Side-chain swaps in a minibinder against a DUF35 protein

The target is a DUF35 domain-containing protein from Chloroflexota.

Target sequence: MNKHLLADLDPYTAAPETDTLGFTPLAVGWLTRQRPIATGKVPANFVAHLLAFCEVGNVVFPWPRPQPCPFCGALPPSEVDGRAYTPGLGEIRVIGEEEIYAAPSLIYHYVVAHNYQPPAEFVTAVLHGPQPGTAEYNALVRSLR

Starting binder sequence: SLKNFSPKTQKEVKKVHKKQKKELKILLDLVAKLFKEKSQAKEGDKEGQKRIKSLWKQIEMVLMILRILRQMVFMIMEIAAANGDDKSRRRQ

Computed backbone of the complex, before any changes:
Amino acid sequence: MNKHLLADLDPYTAAPETDTLGFTPLAVGWLTRQRPIATGKVPANFVAHLLAFCEVGNVVFPWPRPQPCPFCGALPPSEVDGRAYTPGLGEIRVIGEEEIYAAPSLIYHYVVAHNYQPPAEFVTAVLHGPQPGTAEYNALVRSLR
Amino acid sequence: SLKNFSPKTQKEVKKVHKKQKKELKILLDLVAKLFKEKSQAKEGDKEGQKRIKSLWKQIEMVLMILRILRQMVFMIMEIAAANGDDKSRRRQ
């Protein structure tokens, strides 16, 4: 389906897990040049937590080809705070209390480079939900693949 | 993709998907409980460690059920495709 139509918190019906599990996560951070970016402040520790989800080893559904940022063209791999990061590598999953959020790994770049402000419930899930590298997060994410 | 199959096959898979969705909701609840227990755990709390171990056993059971259900979806679609019920194969 058209990614231009994925507003924040829309059902992501094209998600890989929809065909295999009948489960539809909520979209976050599927930004395009054709729509204004929601901008604003985020909590001080959110950026570091979000980076952990977006680290190369934690990307849940890698794409066949990394996609550049549609706003500035960012693509090359880099290291941020000791973590390997590649913009547009694929999709991450963030676990909330009642929902799973699906975002492109570009979401970290959108926050730090383009002042993107994700929905509050996504921010809460990043800060206070299961964290990447924990056994509980890894178990849940493996069940989606 | 499921959309390339007949309405009959899609209906059969959707019955399994309902069970998968229910099990995933149970898994989300168990993970939330495990996260809370681990955040409250103190060194030497043997009762808390027993509760954590019990939660992991429940999580493992749900993961096994989800794996079986996923195999059921795969088998339904493979059998349907072998019987010519896959539009992507017919378009060739």
């Amino acid at each position: 389906m058209n990614k231009h139509l994925l507003a924040d918190l829309d059902p992501y019906t094209a998600a890989p897990e929809t065909d295999t599990l009948g489960f539809t996560p909520l979209a976050v951070g599927w930004l395009t040049r054709q729509r204004p970016i929601a901008t604003g402040k985020v909590p001080a520790n959110f950026v570091a937590h979000l980076l952990a989800f977006c680290e190369v080893g934690n990307v849940v559904f890698p794409w066949p080809r990394p996609q550049p940022c549609p706003f500035c063209g960012a693509l090359p791999p880099s290291e941020v705070d000791g973590r390997a990061y590649t913009p547009g590598l694929g999709e991450i999953r963030v676990i909330g209390e009642e929902e799973i959020y699906a975002a492109p790994s570009l979401i970290y770049h959108y926050v730090v480079a383009h002042n993107y402000q994700p929905p509050a419930e996504f921010v809460t899930a990043v800060l206070h939900g299961p964290q990447p590298g924990t056994a509980e997060y890894n178990a849940l994410v493996r069940s989606l693949r | 993709s499921l959309k390339n199959f007949s309405p009959k096959t899609q209906k059969e898979v959707k019955k399994v998907h309902k069970k998968q969705k229910k099990e995933l909701k149970i898994l989300l609840d168990l993970v939330a409980k495990l996260f809370k227990e681990k955040s409250q755990a103190k060194e030497g709390d043997k009762e808390g460690q027993k509760r954590i171990k019990s939660l992991w056993k429940q999580i493992e059971m749900v993961l096994m059920i989800l794996r079986i259900l996923r195999q059921m979806v795969f088998m339904i679609m493979e059998i349907a495709a072998a019987n010519g019920d896959d539009k992507s194969r017919r378009r060739q």

Every structure and binding outcome here is predicted, and none is measured.

1. The first mutant is H17N, in the binder's first helix. H17 hydrogen-bonds to the backbone of target D19 and rests against target L21 and G22. Here is the call for H17N: predicted binding is sharply down. The mutant has no reliable placement on the target, possibly because the shorter asparagine cannot match the ring's reach or packing. H17 stays.

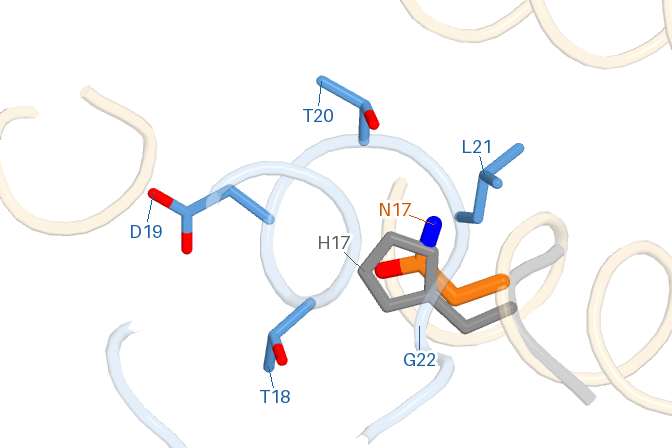
H17N beside target T18 through G22, with the old side chain gray, the new one orange and target residues blue. Throughout, dashed lines are the polar contacts of just the one model drawn; only those that persist from model to model count as bonds in the text.

2. Q20K changes a glutamine one turn along, which hydrogen-bonds to the backbone of target T20 and touches target L21. If I had to sum up the prediction for Q20K in a word, it'd be worse, by a wide margin. No convincing complex forms in the model. Lysine may fit poorly because it puts extra length and a charge where a neutral amide meets the target backbone.

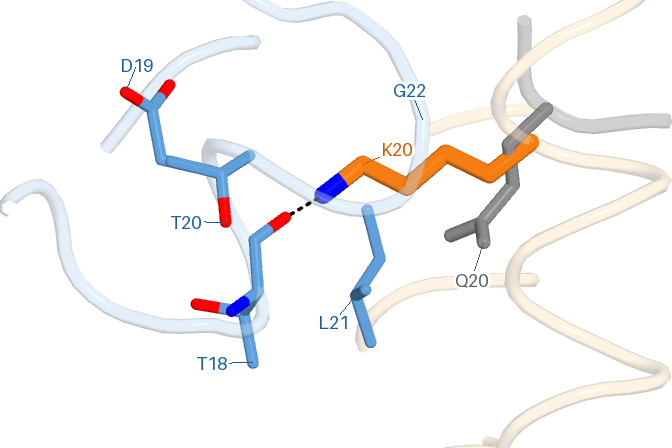
Q20K with target T20, L21 and their neighbors.

3. L27K replaces a first-helix leucine that lies against target L140. Note: L27K is expected to weaken the complex greatly. The binder's position becomes uncertain, and the likely cost is trading a nonpolar contact between leucines for a charged group that prefers water.

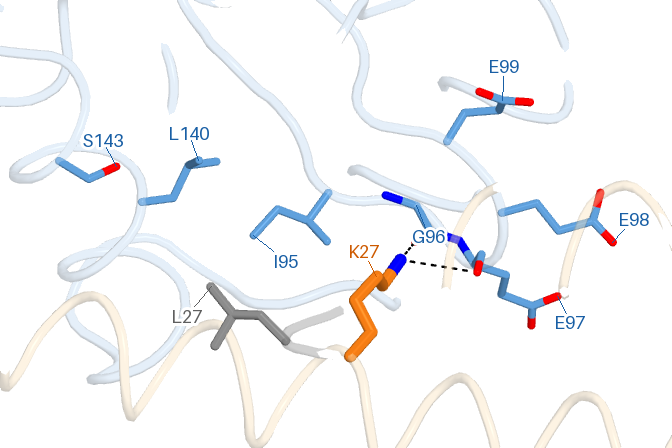
L27K with target L140, S143 and I95 through E99.

4. L24D alters the first-helix leucine that meets target F23 and L144. On the matter of L24D, predicted binding suffers badly. There is no dependable bound structure to inspect, but a short, charged aspartate is presumably a poor partner for these hydrophobic side chains. The starting sequence remains the best design so far.

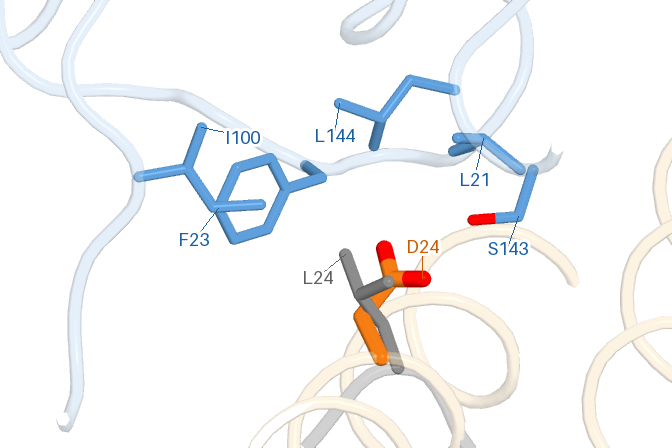
L24D laid onto the earlier design's pose, near target F23, I100 and L144.

5. D29K reverses the charge at a first-helix position with no steady target contact. Here is the call for D29K: predicted binding is far up, making this the best design so far. K29 has no lasting partner on the target either. Elsewhere, binder L2 gains packing and a backbone hydrogen bond with target D19, and binder L63 reaches target A139, while binder H17, L24 and L28 lose target L21, L144 and L140, respectively. Direct contact does not explain the gain, though the reversal may ease longer-range repulsion from the target's acidic E97 to E99 loop.

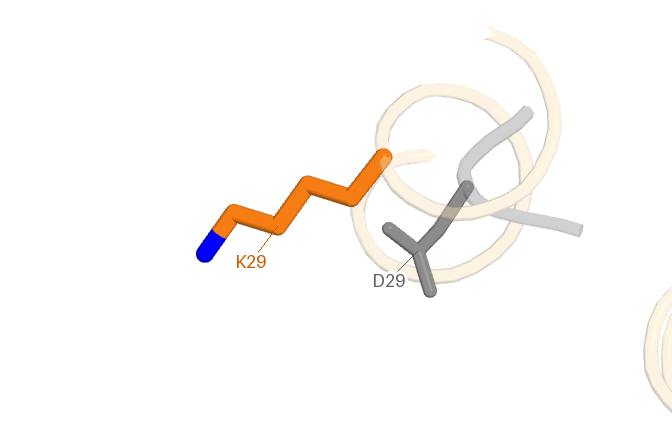
D29K, with no target residue close enough to be drawn.

6. With K29 carried forward, L28E changes the adjacent leucine, which now leans on target E98 and E99. Summed up in a word, the forecast for L28E is worse, and severely so. The model cannot place this mutant with confidence. Glutamate probably both sacrifices nonpolar packing and repels the acidic loop.

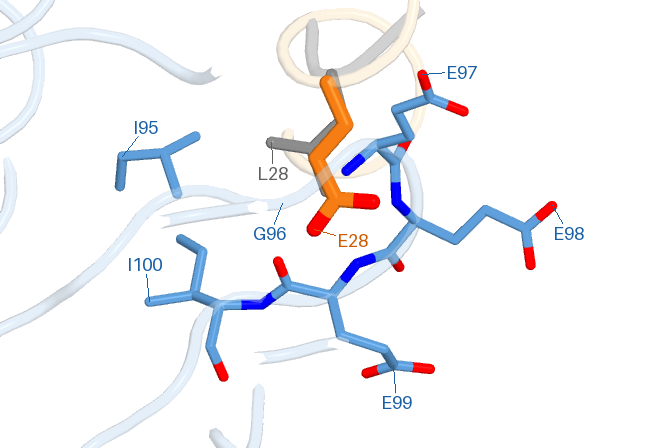
L28E laid onto the earlier design's pose, beside target I95 through I100.

7. F35V shrinks a first-helix side chain that contacts target G129, P130 and E136. Note: F35V is expected to strengthen the complex. V35 keeps target G129 and P130 but no longer reaches E136. Binder L24 and L28 both gain target I100, L28 also meets target E97, and binder L63 eases away from target A139. The smaller residue may let the helix settle more snugly against the target. This mutant, carrying D29K and F35V, becomes the best design so far.

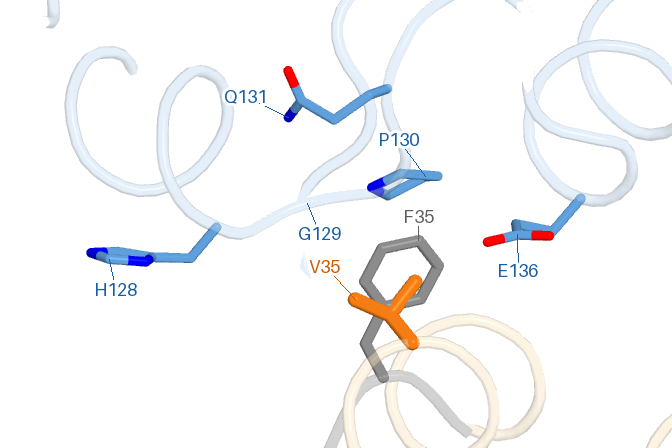
F35V with target H128 through Q131 and E136.

8. L66M swaps a second-helix leucine that has no consistent contact with the target. On the matter of L66M, predicted binding is essentially unaffected. Methionine only grazes target S143, apparently too little to matter, and the swap is not kept.

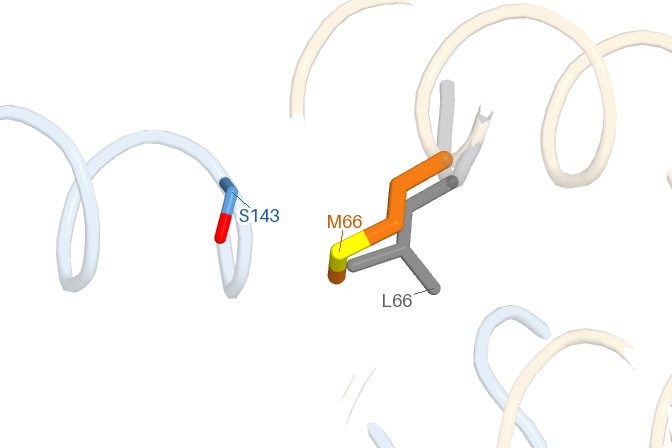
L66M with target S143.

9. L24A trims the leucine that now sits against target F23 and I100. The call for L24A: computed binding is steeply down. Alanine still touches target F23 but misses I100. Binder L28 picks up target F23, while target D19 loses its hydrogen bond with binder L2 and its packing with binder H17. Together with L24D, this suggests that the position needs hydrophobic bulk.

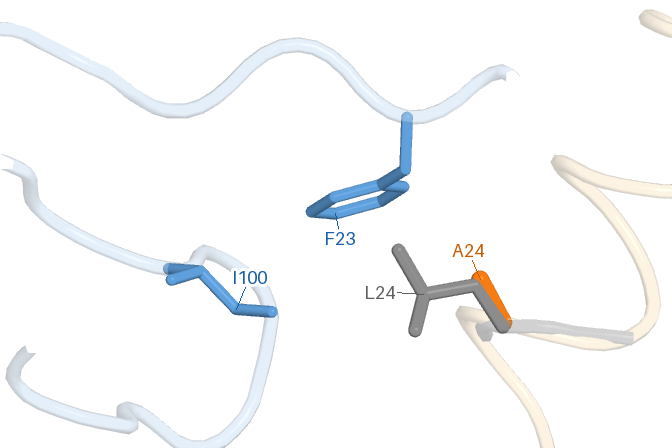
L24A with target F23 and I100.

10. L27F puts an aromatic ring in place of the leucine touching target L140. In a word, the prediction for L27F is worse, and the drop is large. F27 keeps that contact, and binder Q20 and W56 gain target G22 and A139, respectively. However, binder L28 and A32 both lose target E97, and binder V31 loses target E136. The ring may shift the helix, so shape seems to matter here as well as hydrophobicity.

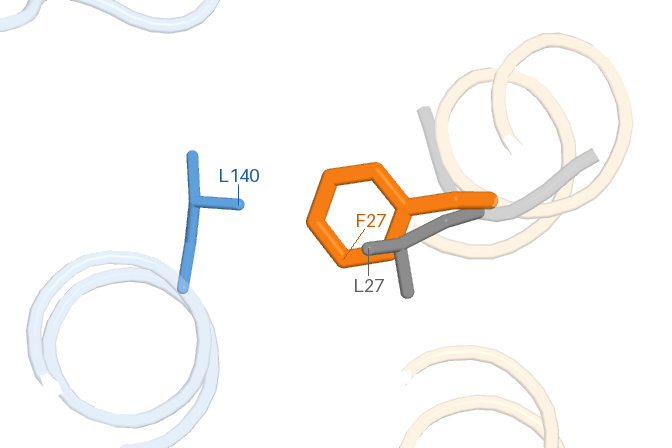
L27F with target L140.

11. L28K introduces a positive charge where leucine lies along target E97, E98, E99 and I100. Note: L28K is expected to weaken the complex severely. No trustworthy bound arrangement emerges, despite the nearby glutamates. Since both charges fare badly here, the leucine probably serves by fitting against target I100 and the nonpolar parts of the loop.

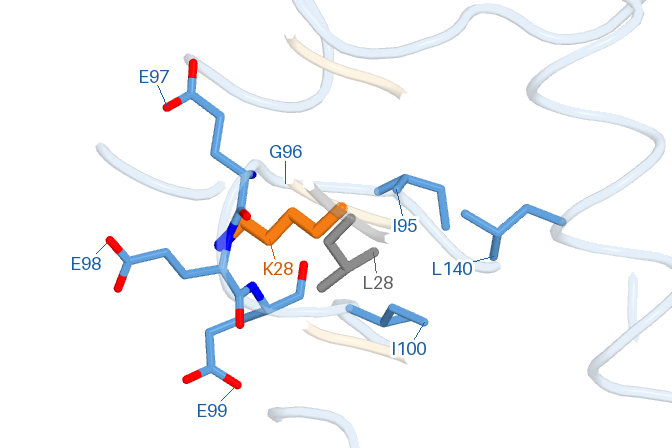
L28K laid onto the earlier design's pose, near target I95 through I100 and L140.

12. K50R exchanges one basic residue for another in the second helix, where K50 has no regular partner on the target. As for K50R, modelled binding is about the same. Arginine makes no steady contact either, although binder L28 loses target E97. Keeping the same charge away from the interface plausibly changes little, and K50 stays.

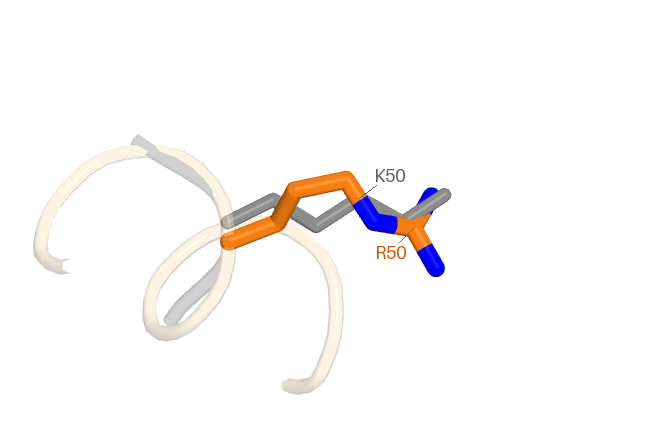
K50R, with no target residue near enough to appear.

13. L34M changes a first-helix leucine that rests on target E136. Here is the call for L34M: predicted binding is flat. Methionine holds the same contact, and binder L63 regains its packing against target A139. Either nonpolar side chain seems able to do the job, and the swap is not carried forward.

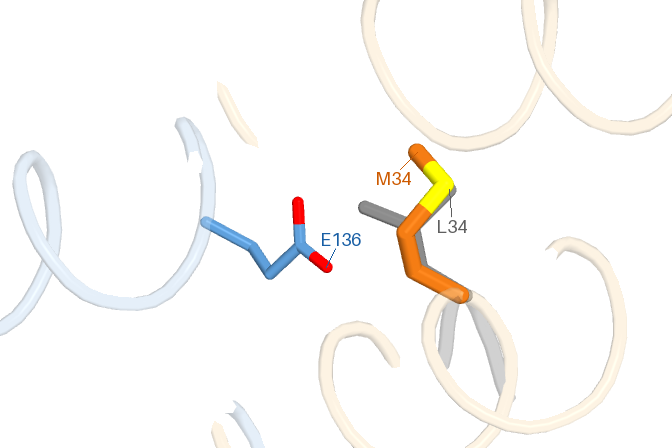
L34M with target E136.

14. L63K replaces a second-helix leucine that only brushes target A139 and S143. My one-word summary of the prediction for L63K is worse, and by a lot. The binder no longer finds a well-defined position on the target. Such light contacts do not account for so large a loss. Lysine may bring a charge into a partly buried space or disturb packing between the binder's helices.

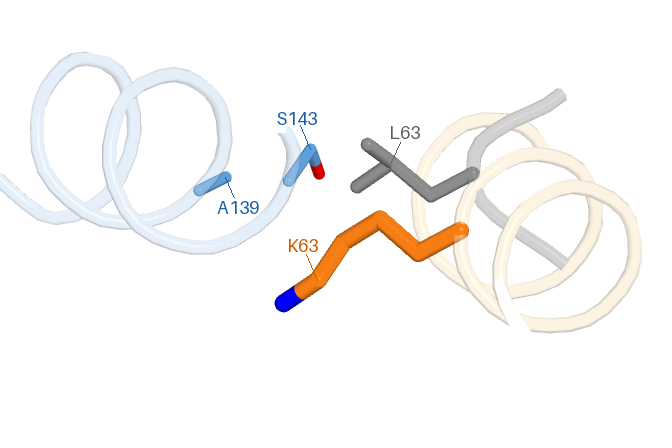
L63K with target A139 and S143.

15. Q20N shortens the side chain that hydrogen-bonds to the backbone of target T20 and touches target L21. Note: Q20N is expected to leave the strength of the complex about unchanged. N20 still touches target L21 and now bonds to that residue's backbone. Binder H17 moves its hydrogen bond from target D19 to T20, and binder L2 loses its bond to target D19. Unlike lysine, either neutral amide appears able to find a backbone partner here. Q20 is retained.

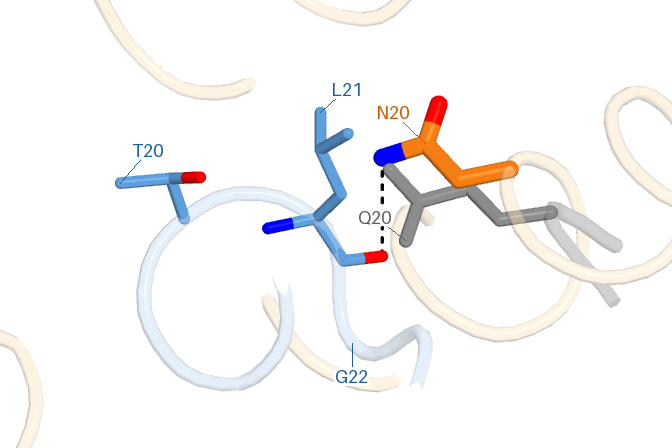
Q20N with target T20, L21 and G22.

16. L24F enlarges the leucine in contact with target F23 and I100. On the matter of L24F, predicted binding is largely unaffected. The ring meets target L21, F23 and L144 but not I100, and binder R70 loses its hydrogen bond to the backbone of target S143. Phenylalanine likely supplies the nonpolar bulk that alanine and aspartate lack. With no clear advantage to the ring, L24 stays.

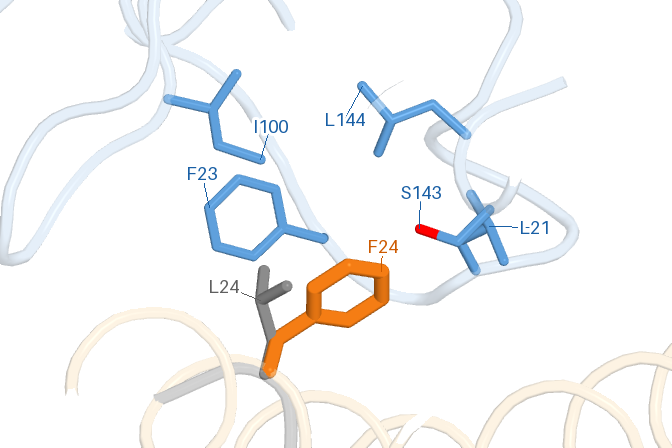
L24F with target L21, F23, I100 and L144.

17. L28Y puts tyrosine in place of the leucine lying along target E97 through I100. The call for L28Y: expected binding is far down. Tyrosine contacts target F23, I100 and L140 and leaves the acidic loop. Among other shifts, binder A32 loses target E97 and binder L24 loses target I100. The ring may be too large for leucine's place beside the loop, and its new hydrophobic contacts do not appear to compensate.

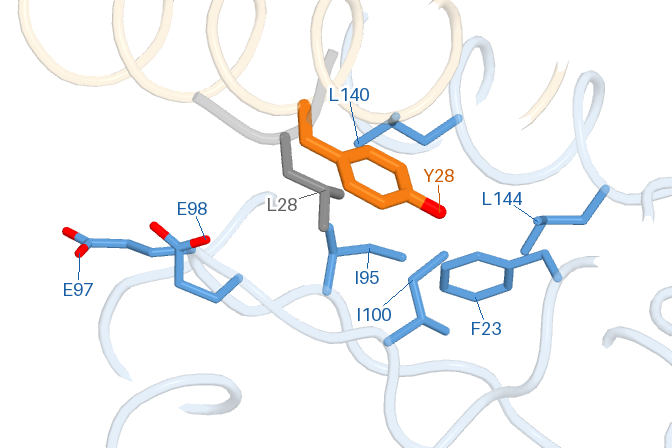
L28Y with target F23, E97, E98, I100 and L140.

18. R70Q changes a second-helix arginine that touches target T20 and L21 and hydrogen-bonds to target T20 and the backbone of S143, L144 and R145. If I had to sum up the prediction for R70Q in a word, it'd be neutral. Glutamine keeps only the contact with target L21. Binder H17, L24 and L28 gain target L21, L144 and L140, respectively, while some contacts with target D19 and G22 disappear. The new packing may offset the losses, or arginine's bonds may add little in competition with water. R70 stays.

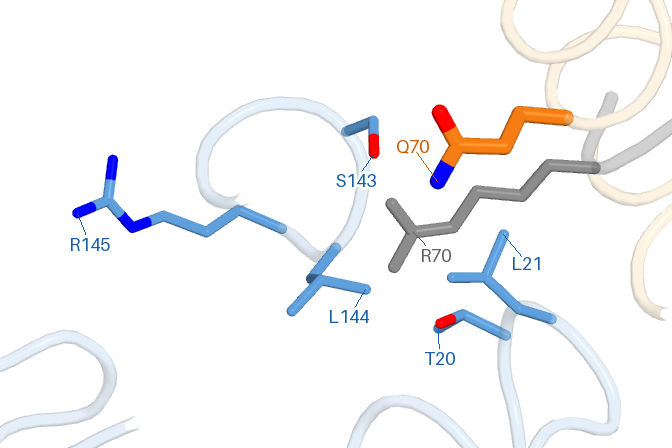
R70Q with target T20, L21 and S143 through R145.

19. K21Y replaces a first-helix lysine that lies against target G22. Note: K21Y is expected to leave the complex about as stable as before. Tyrosine meets target F23 instead, and binder K25 gains a salt bridge with target E99 and a hydrogen bond to the backbone of target E98. Meanwhile, binder L28 loses target E97 and binder R70 loses target T20. The gains and losses seem to cancel, and the swap is not kept.

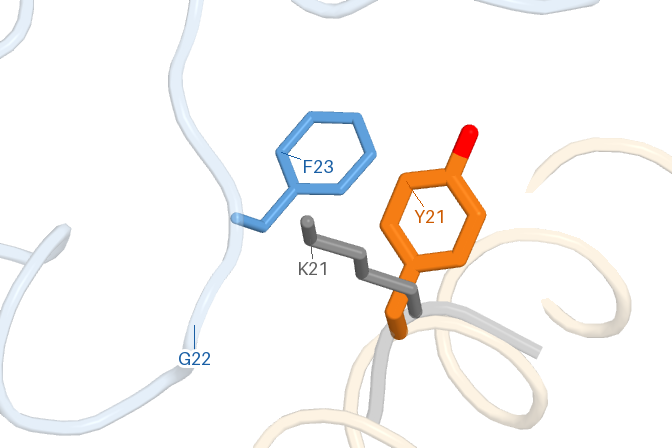
K21Y with target G22 and F23.

The best design overall is mutant 7, which carries D29K and F35V. It ranks far above the start in predicted binding, and its interface is modelled with confidence.

Final binder sequence: SLKNFSPKTQKEVKKVHKKQKKELKILLKLVAKLVKEKSQAKEGDKEGQKRIKSLWKQIEMVLMILRILRQMVFMIMEIAAANGDDKSRRRQ

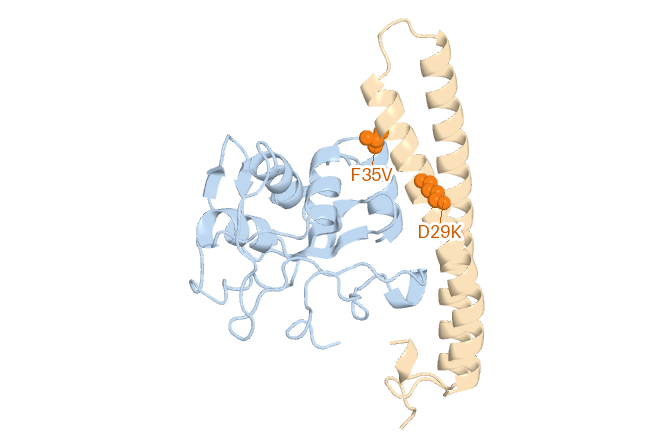
The whole final complex, with the target pale blue, the binder pale orange and the side chains changed by D29K and F35V as orange spheres.

The predictions favor a binder whose first helix presents a well-fitted hydrophobic face. Binder position 24 needs a large nonpolar side chain against target F23, with leucine and phenylalanine about equal. Leucine is the best residue tried at position 27, against target L140, and at position 28, against target E97 through I100. At position 35, valine suits target G129 and P130 better than phenylalanine does.

Around that face, the predictions favor histidine at binder position 17 and a neutral amide at 20, both hydrogen-bonding to the target backbone between D19 and L21. They strongly prefer lysine to aspartate at binder position 29 and leucine to lysine at 63, although neither position makes much direct contact. Binder R70, for all its hydrogen bonds, can give way to glutamine. Binder K38 forms a salt bridge with target E136 and binder V31 and W56 rest against it, but no swap tests their importance.

The swaps to avoid, by these predictions, are charges at binder positions 24, 27 and 28, lysine at 20 or 63, asparagine at 17, alanine at 24, and aromatic rings at 27 or 28.